# Mutating a nanobody against CheD

The target was the probable chemoreceptor glutamine deamidase CheD from Campylobacterales.

Target sequence: MKQKIIYSEQFYVTADPHEEIVTVLGSCVAVCLWDTKNKICGMNHYLLPLWNGNGLQSLKFGNISTEKMIQAMFTAGASKRHTVAKIFGGALININEEFSVGPRNVQIAKDVLQEYKIPIISQDTGGPSGRKVYFSNEDGSAYIKYSKNS

Starting nanobody, numbered sequentially along the chain: EVQLLESGGGLVQAGDSLRLSCAASGRTSSILAMGWFRQAPGKEREFVAAIWWNTSFTYYADSVKGRFTISRDNAKNTVYLQMNSLKPEDTAIYYCAAAVSLSSQDLDEPEEYNYWGQGTQVTVSS

Folding the sequences together gives this model.
């Protein structure tokens, strides 16, 4: 199984059945897409929920990142009828922050996926712990390792 | 693995047409996109045209738009480059490339492509 590691502000799409996509999440979110018919998958990693119209669009925003990954999947030939989603991350990291973006990052993923009519078939979000996510194009499965010191 | 074999290059006169072929073999079910690049002597490899494998959506470099057409044969795992109204500045080695993964939608970037052919020479005399 070949691993592709992605970092914040990236997405990755593959049709190789022997690849898995890996990322590490705190309050950030990864959306995993899998076309069960054509065996195409993608994963993104974004930091902030919504581009508010000010400044440049970038993949750090959940609405932009998720939409561009969906578009890449469908342009590459993924079946709209057979593409499903999983959502990971959005932890409430116990740092002295005035505002946590984790829950909002999760909600923007749900909003975009609903707009594109992509069903969410599982999620592992929120809570106090960071996550390392391994997402396989072999069968669309995901494996999660939690941080011990969250 | 994906293997790519270009053919159809040659020597032609300015204004002529030429059709390049690129046959893909091996794990072709993993192909998401194919492209053509070219490299003239002493220059960097430059983008020519690309096609999304399953949707047939196409892109072209400005220098060839309206003159070149990329297409595919669904049955033969083959992509074509029809080059019309050839000019001396089109002289180059033409390389076929295949992408099996994507980090963007930028098919004009050679880094998006995982597999490359050996190239075929096109020479356009004035």
């Amino acid at each position: 199984m070949k691993q592709k590691i992605i970092y914040s502000e990236q997405f990755y799409v593959t049709a190789d059945p022997h690849e898995e996509i890996v990322t590490v999440l705190g309050s950030c979110v990864a959306v995993c897409l899998w076309d069960t018919k054509n065996k195409i998958c993608g994963m993104n990693h974004y930091l902030l929920p919504l581009w508010n119209g000010n400044g440049l669009q970038s993949l750090k925003f959940g609405n932009i990142s998720t939409e561009k990954m969906i578009q890449a999947m469908f342009t590459a030939g993924a079946s709209k009828r057979h593409t499903v989603a999983k959502i990971f991350g959005g932890a409430l990291i116990n740092i002295n922050e005035e505002f946590s973006v984790g829950p909002r990052n999760v909600q923007i993923a749900k909003d975009v996926l609903q707009e594109y009519k992509i069903p969410i078939i599982s999620q592992d979000t929120g809570g106090p712990s960071g996550r390392k996510v391994y997402f396989s194009n072999e069968d669309g499965s995901a494996y999660i390792k939690y941080s011990k010191n969250s | 693995e994906v293997q790519l074999l270009e053919s159809g290059g040659g020597l032609v006169q300015a204004g002529d047409s030429l059709r390049l072929s690129c046959a893909a073999s091996g794990r072709t079910s993993s192909i998401l996109a194919m492209g053509w690049f070219r490299q003239a002597p002493g220059k960097e490899r430059e983008f020519v045209a690309a096609i999304w494998w399953n949707t047939s959506f196409t892109y072209y470099a400005d220098s060839v738009k309206g003159r070149f057409t990329i297409s595919r044969d669904n049955a033969k795992n083959t992509v074509y480059l029809q080059m019309n109204s050839l000019k001396p500045e089109d002289t180059a080695i033409y390389y076929c490339a295949a992408a099996v993964s994507l980090s963007s939608q930028d098919l004009d970037e050679p880094e998006e492509y995982n597999y490359w052919g050996q190239g075929t020479q096109v020479t356009v005399s004035s």

All structures and effects on binding were computational predictions rather than measurements.

## Trial 1

The p.Phe57Ser/p.Gln105Thr variant showed improved predicted binding and became the current lead. In the binder's CDR3, the shorter Thr105 lay against Ala72 of a target helix, as glutamine had. Position 57, in CDR2, made no steady contact before or after.

Binder Ser30 gained a hydrogen bond to the target's Ala15 backbone, and binder Leu32 reached target Ala76. Meanwhile, binder Thr55 lost its hydrogen bond to target Thr75, and binder Leu102 its packing against target Val13. Neither mutation could be credited alone.

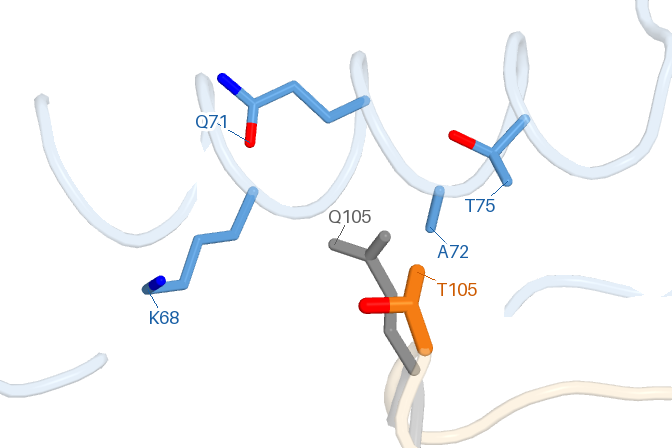
The p.Gln105Thr site, with the old side chain gray, the new one orange, and target Lys68, Gln71, Ala72 and Thr75 blue. The close-ups each come from a single predicted structure, whose polar contacts are dashed; a bond that most other predictions lack is treated as absent in the text.

## Trial 2

The sequence containing p.Trp52Pro/p.Ser103Thr was predicted to bind more tightly and took over as the current lead. Binder Trp52 had covered target Thr75 and Ala76, whereas proline met only Thr75. Binder Thr103, like serine, just grazed target Phe11 and Tyr12.

Binder Leu102 now settled against the target helix at Ala72, Thr75 and Ala76, while binder Ser30, Leu32 and Val100 lost their contacts with target Ala15. Removing the bulky indole may have made room for the leucine, although the mutations were not separated.

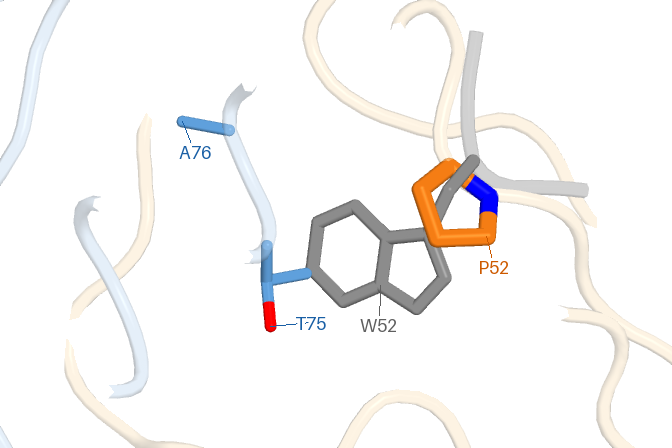
The p.Trp52Pro site with target Thr75 and Ala76.

## Trial 3

The p.Asn54Phe/p.Ser104Gly variant was expected to bind far less strongly and was dropped. Binder Asn54 had hydrogen-bonded to the target's Ala76 backbone; phenylalanine could not, and only brushed Ala76 and Gly77. Binder Gly104 remained, like serine, at the margin of target Phe11 and Ala72. Either the missing bond or a more flexible CDR3 could have been responsible.

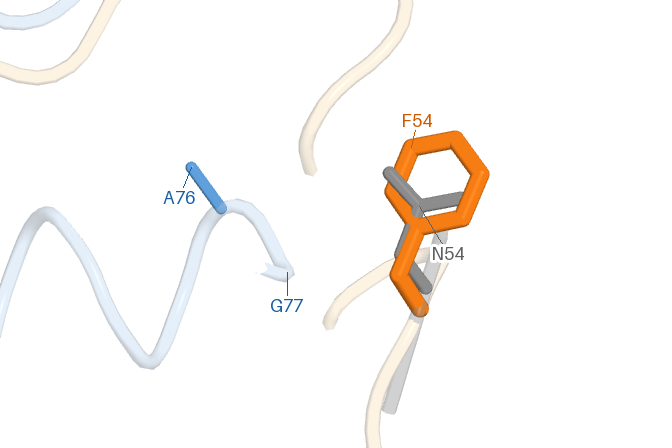
The p.Asn54Phe site with target Ala76 and Gly77.

## Trial 4

The p.Leu102Phe variant showed improved binding in the prediction and became the current lead. Like leucine, binder Phe102 formed a backbone-to-backbone hydrogen bond with Val13 in a target strand and rested on the helix at Ala72, Thr75 and Ala76. With its partners unchanged, the larger ring presumably covered this shallow, methyl-rich surface more fully.

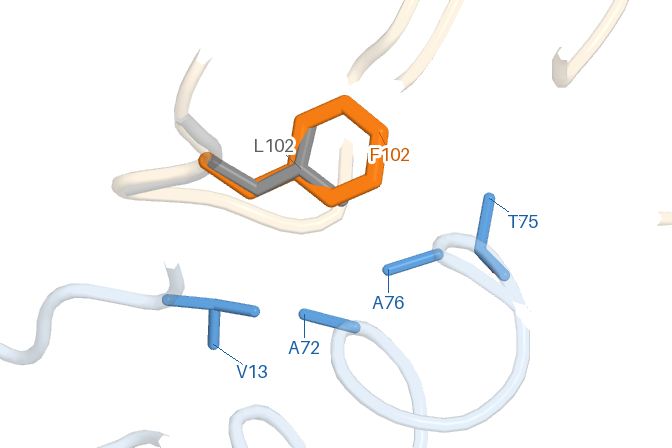
The p.Leu102Phe site with target Val13, Ala72, Thr75 and Ala76.

## Trial 5

The sequence containing p.Arg27Trp/p.Pro52Ser/p.Phe102Tyr was predicted to bind much more loosely and was set aside. It could not be placed reliably on the target, so its contacts were unknown. In the current lead, binder Arg27 formed a salt bridge with target Asp16, while binder Pro52 and Phe102 lay on the helix. Removing that charge and making both packing residues more polar left several possible causes.

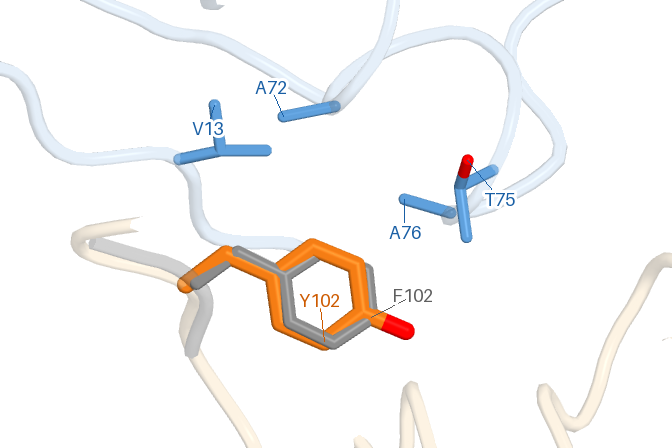
The p.Phe102Tyr site with target Val13, Ala72, Thr75 and Ala76.

## Trial 6

The p.Arg27Gln/p.Thr103Ile variant was computed to bind about as strongly as the current lead, which was retained. Binder Gln27, in CDR1, made no steady contact, giving up both the salt bridge to target Asp16 and the proximity of a like charge at target Lys2. Those effects may have cancelled. Binder Ile103 skimmed target Phe11 and Tyr12 as threonine had.

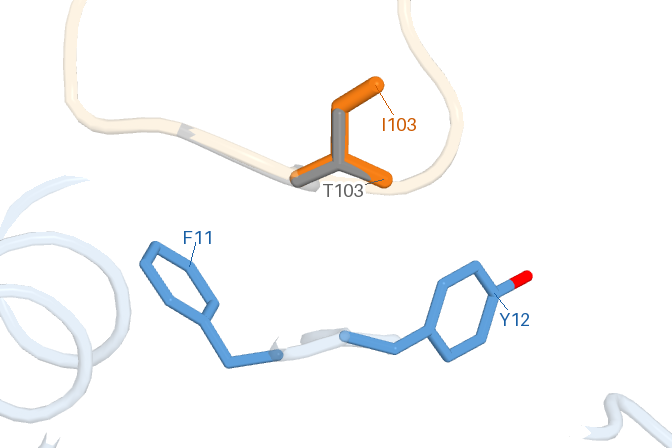
The p.Thr103Ile site with target Phe11 and Tyr12.

## Trial 7

The p.Val100Asp/p.Phe102Pro variant showed greatly reduced predicted binding and was discarded. No dependable binding pose emerged. Binder Val100 had only grazed target Thr14, but binder Phe102 had joined strand and helix. Proline lacks both an aromatic ring and a backbone NH, so it plausibly disrupted this anchor, though the new charge may also have contributed.

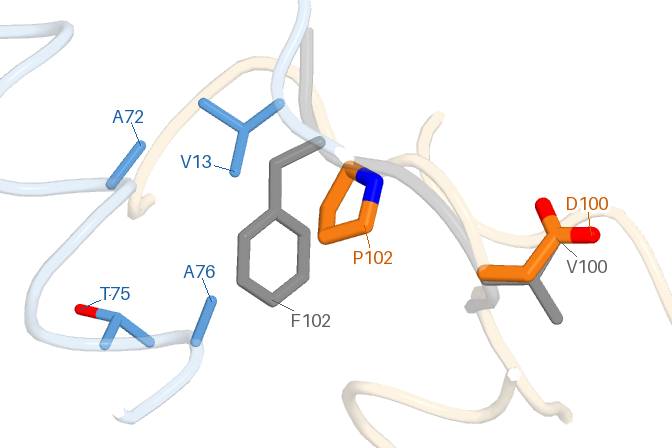
The p.Val100Asp/p.Phe102Pro variant laid onto the earlier design's pose, with target Val13, Ala72, Thr75 and Ala76.

## Trial 8

The sequence containing p.Ser29Phe was modelled as binding much more loosely and was not kept. Neither side chain at this binder CDR1 position made steady contact with the target, so the contacts did not explain the loss.

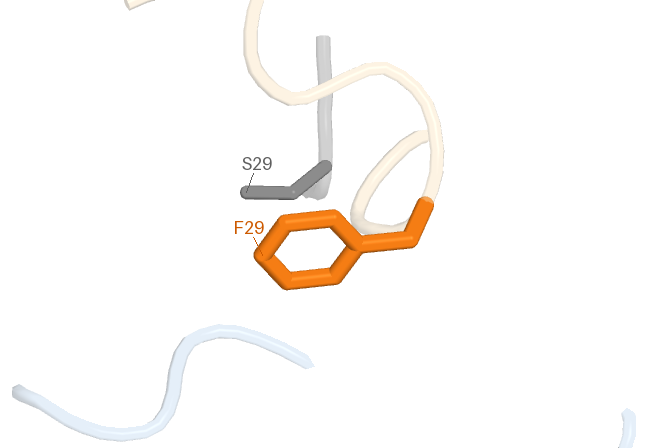
The p.Ser29Phe site, with no target residue close enough to draw.

## Trial 9

The p.Pro110Arg variant was predicted to bind less strongly, leaving the current lead in place. Binder position 110 had no steady target partner in either form. Proline may have helped to hold CDR3 in shape.

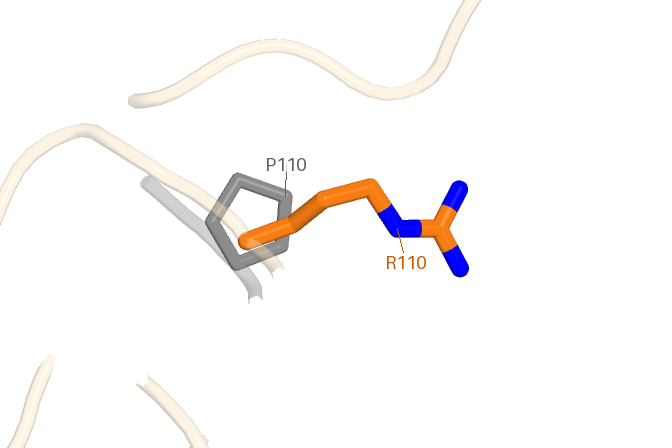
The p.Pro110Arg site, with no target residue close enough to draw.

## Trial 10

The p.Thr103Ser/p.Ser104Asn variant showed reduced computed binding and was dropped. As before, binder position 103 lightly touched target Phe11 and Tyr12, and position 104 target Phe11 and Ala72. These unchanged contacts offered no explanation, although losing threonine's branched side chain might have loosened the loop.

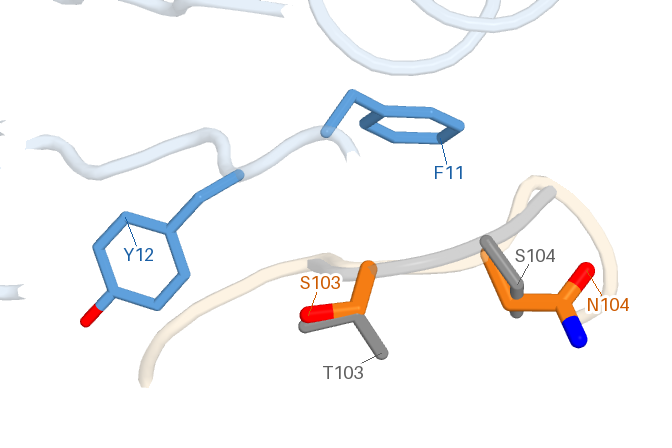
The p.Thr103Ser/p.Ser104Asn sites with target Phe11 and Tyr12.

## Trial 11

The sequence containing p.Asp108Ser/p.Glu109Leu/p.Glu112Gln was predicted to bind more tightly and became the current lead. None of these binder CDR3 positions steadily contacted the target before or after. Removing their negative charges may have altered loop shape or long-range electrostatics. Because p.Pro110Arg had fared worse, a more positive loop was evidently not sufficient in itself.

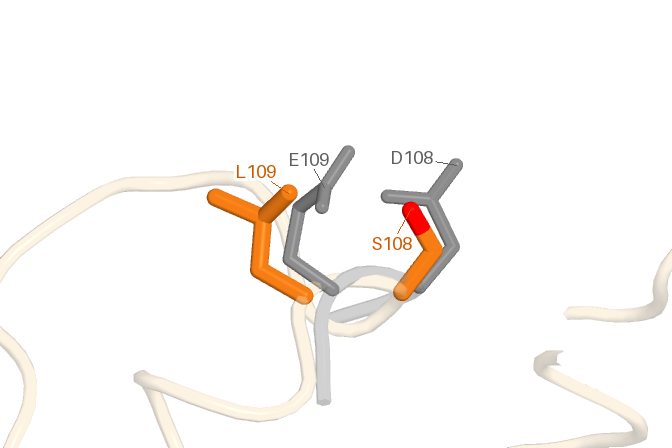
The p.Asp108Ser and p.Glu109Leu sites, with no target residue close enough to draw.

## Trial 12

The p.Asn54Val variant was expected to bind about as strongly and was not carried forward. Binder Val54 exchanged the hydrogen bond to target Ala76 for packing against Gly77, just beyond the helix. Binder Thr55 also regained its hydrogen bond to the target's Thr75 backbone, which may have helped to compensate.

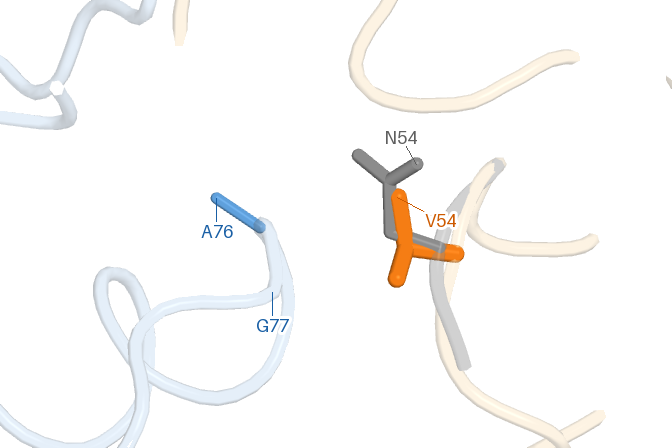
The p.Asn54Val site with target Ala76 and Gly77.

## Trial 13

The p.Leu32Met/p.Pro52Thr variant showed reduced predicted binding and was set aside. Binder Met32 kept leucine's contact with target Ala76 and extended to Val13 and Thr14. However, binder Thr52 scarcely reached target Thr75, where proline had packed, and binder Thr55 lost its packing there too. The weaker hold of CDR2 on the helix may have outweighed methionine's longer reach.

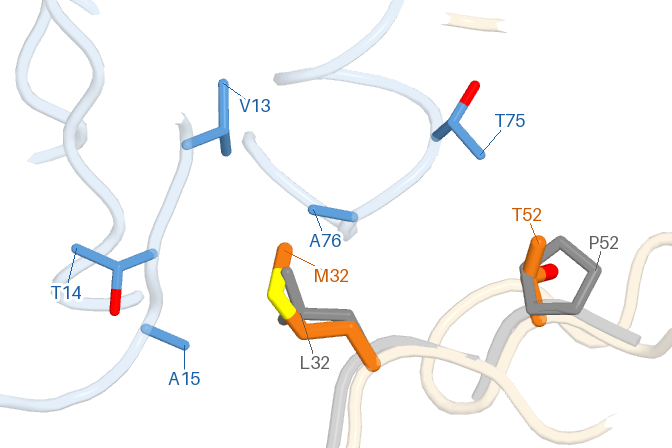
The p.Leu32Met/p.Pro52Thr sites with target Val13, Thr14, Ala15, Thr75 and Ala76.

## Trial 14

The sequence containing p.Leu32Ile/p.Asn54Phe was predicted to bind with about the same tightness, and the current lead stood. Binder Ile32 preserved the nonpolar contact with target Ala76. Binder Phe54 again lost the hydrogen bond and only brushed target Ala76 and Gly77. Its tolerance here cast suspicion on Gly104 in trial 3, although the surrounding sequences differed.

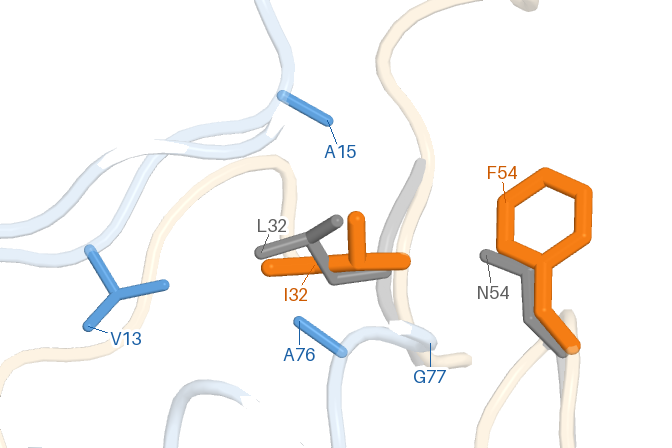
The p.Leu32Ile/p.Asn54Phe sites with target Val13, Ala15, Ala76 and Gly77.

## Trial 15

The p.Phe102Glu/p.Thr103Asp variant was computed to bind far less strongly and was discarded. Its position on the target was uncertain. In the current lead, binder Phe102 covered the helix and binder Thr103 rested against target Tyr12. Carboxylates are costly to strip of water and were likely a poor match for these largely nonpolar surfaces.

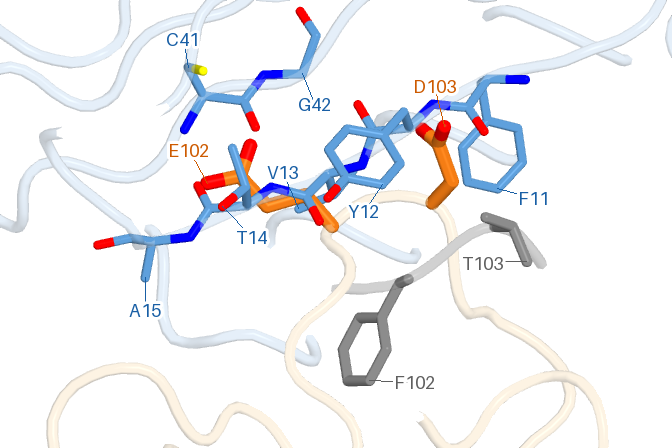
The p.Phe102Glu/p.Thr103Asp variant laid onto the earlier design's pose, with target residues including Phe11, Tyr12, Val13 and Thr14.

## Trial 16

The p.Phe102Tyr/p.Ser104Arg variant showed greatly reduced predicted binding and was not kept. Binder Tyr102 retained the backbone bond to target Val13 and the packing on Ala72, Thr75 and Ala76. Binder Arg104 grazed target Phe11 but no longer Ala72, and binder Thr105 gained packing against that same phenylalanine. The contacts did not account for the loss; an awkwardly buried hydroxyl or the bulky, charged arginine might have.

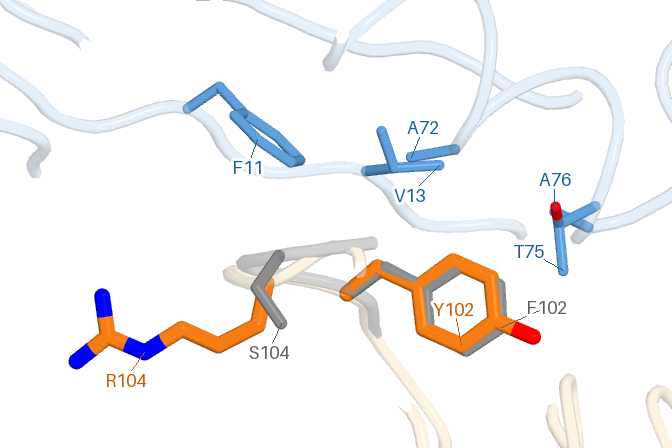
The p.Phe102Tyr/p.Ser104Arg sites with target Phe11, Val13, Ala72, Thr75 and Ala76.

## What the predictions favored

The best design came from trial 11 and also carried the mutations of trials 1, 2 and 4. It had a confidently modelled interface and far better predicted binding than the starting nanobody.

Final sequence: EVQLLESGGGLVQAGDSLRLSCAASGRTSSILAMGWFRQAPGKEREFVAAIPWNTSSTYYADSVKGRFTISRDNAKNTVYLQMNSLKPEDTAIYYCAAAVSFTSTDLSLPEQYNYWGQGTQVTVSS

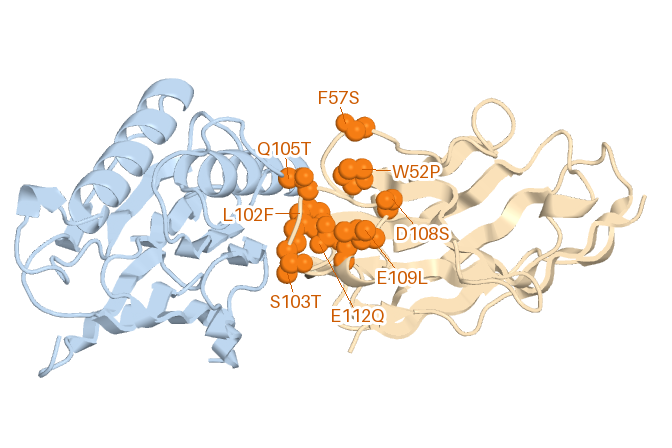
The final complex, with the target pale blue, the binder pale orange, and side chains that differ from the start as orange spheres.

The predictions favored a binder that bridged the target's Phe11–Thr14 strand and Lys68–Ala76 helix. Phenylalanine suited the central binder position, 102, covering target Ala72, Thr75 and Ala76 while its backbone bonded to Val13. Around it, small binder side chains completed the fit: Ser101 and Thr103 on target Tyr12, Thr105 on target Lys68, and Pro52 and Thr55 on target Thr75.

An aliphatic residue at binder position 32 suited target Ala76. The hydrogen bond from binder Asn54 appeared replaceable, as did the salt bridge from binder Arg27. Away from the contacts, the predictions preferred Pro110, Ser29 rather than phenylalanine, and the combined neutral substitutions at 108, 109 and 112.

Variants with tyrosine, proline or glutamate at binder position 102, serine or threonine at 52, serine or aspartate at 103, or a replacement for Ser104 were disfavored, though each carried other mutations as well.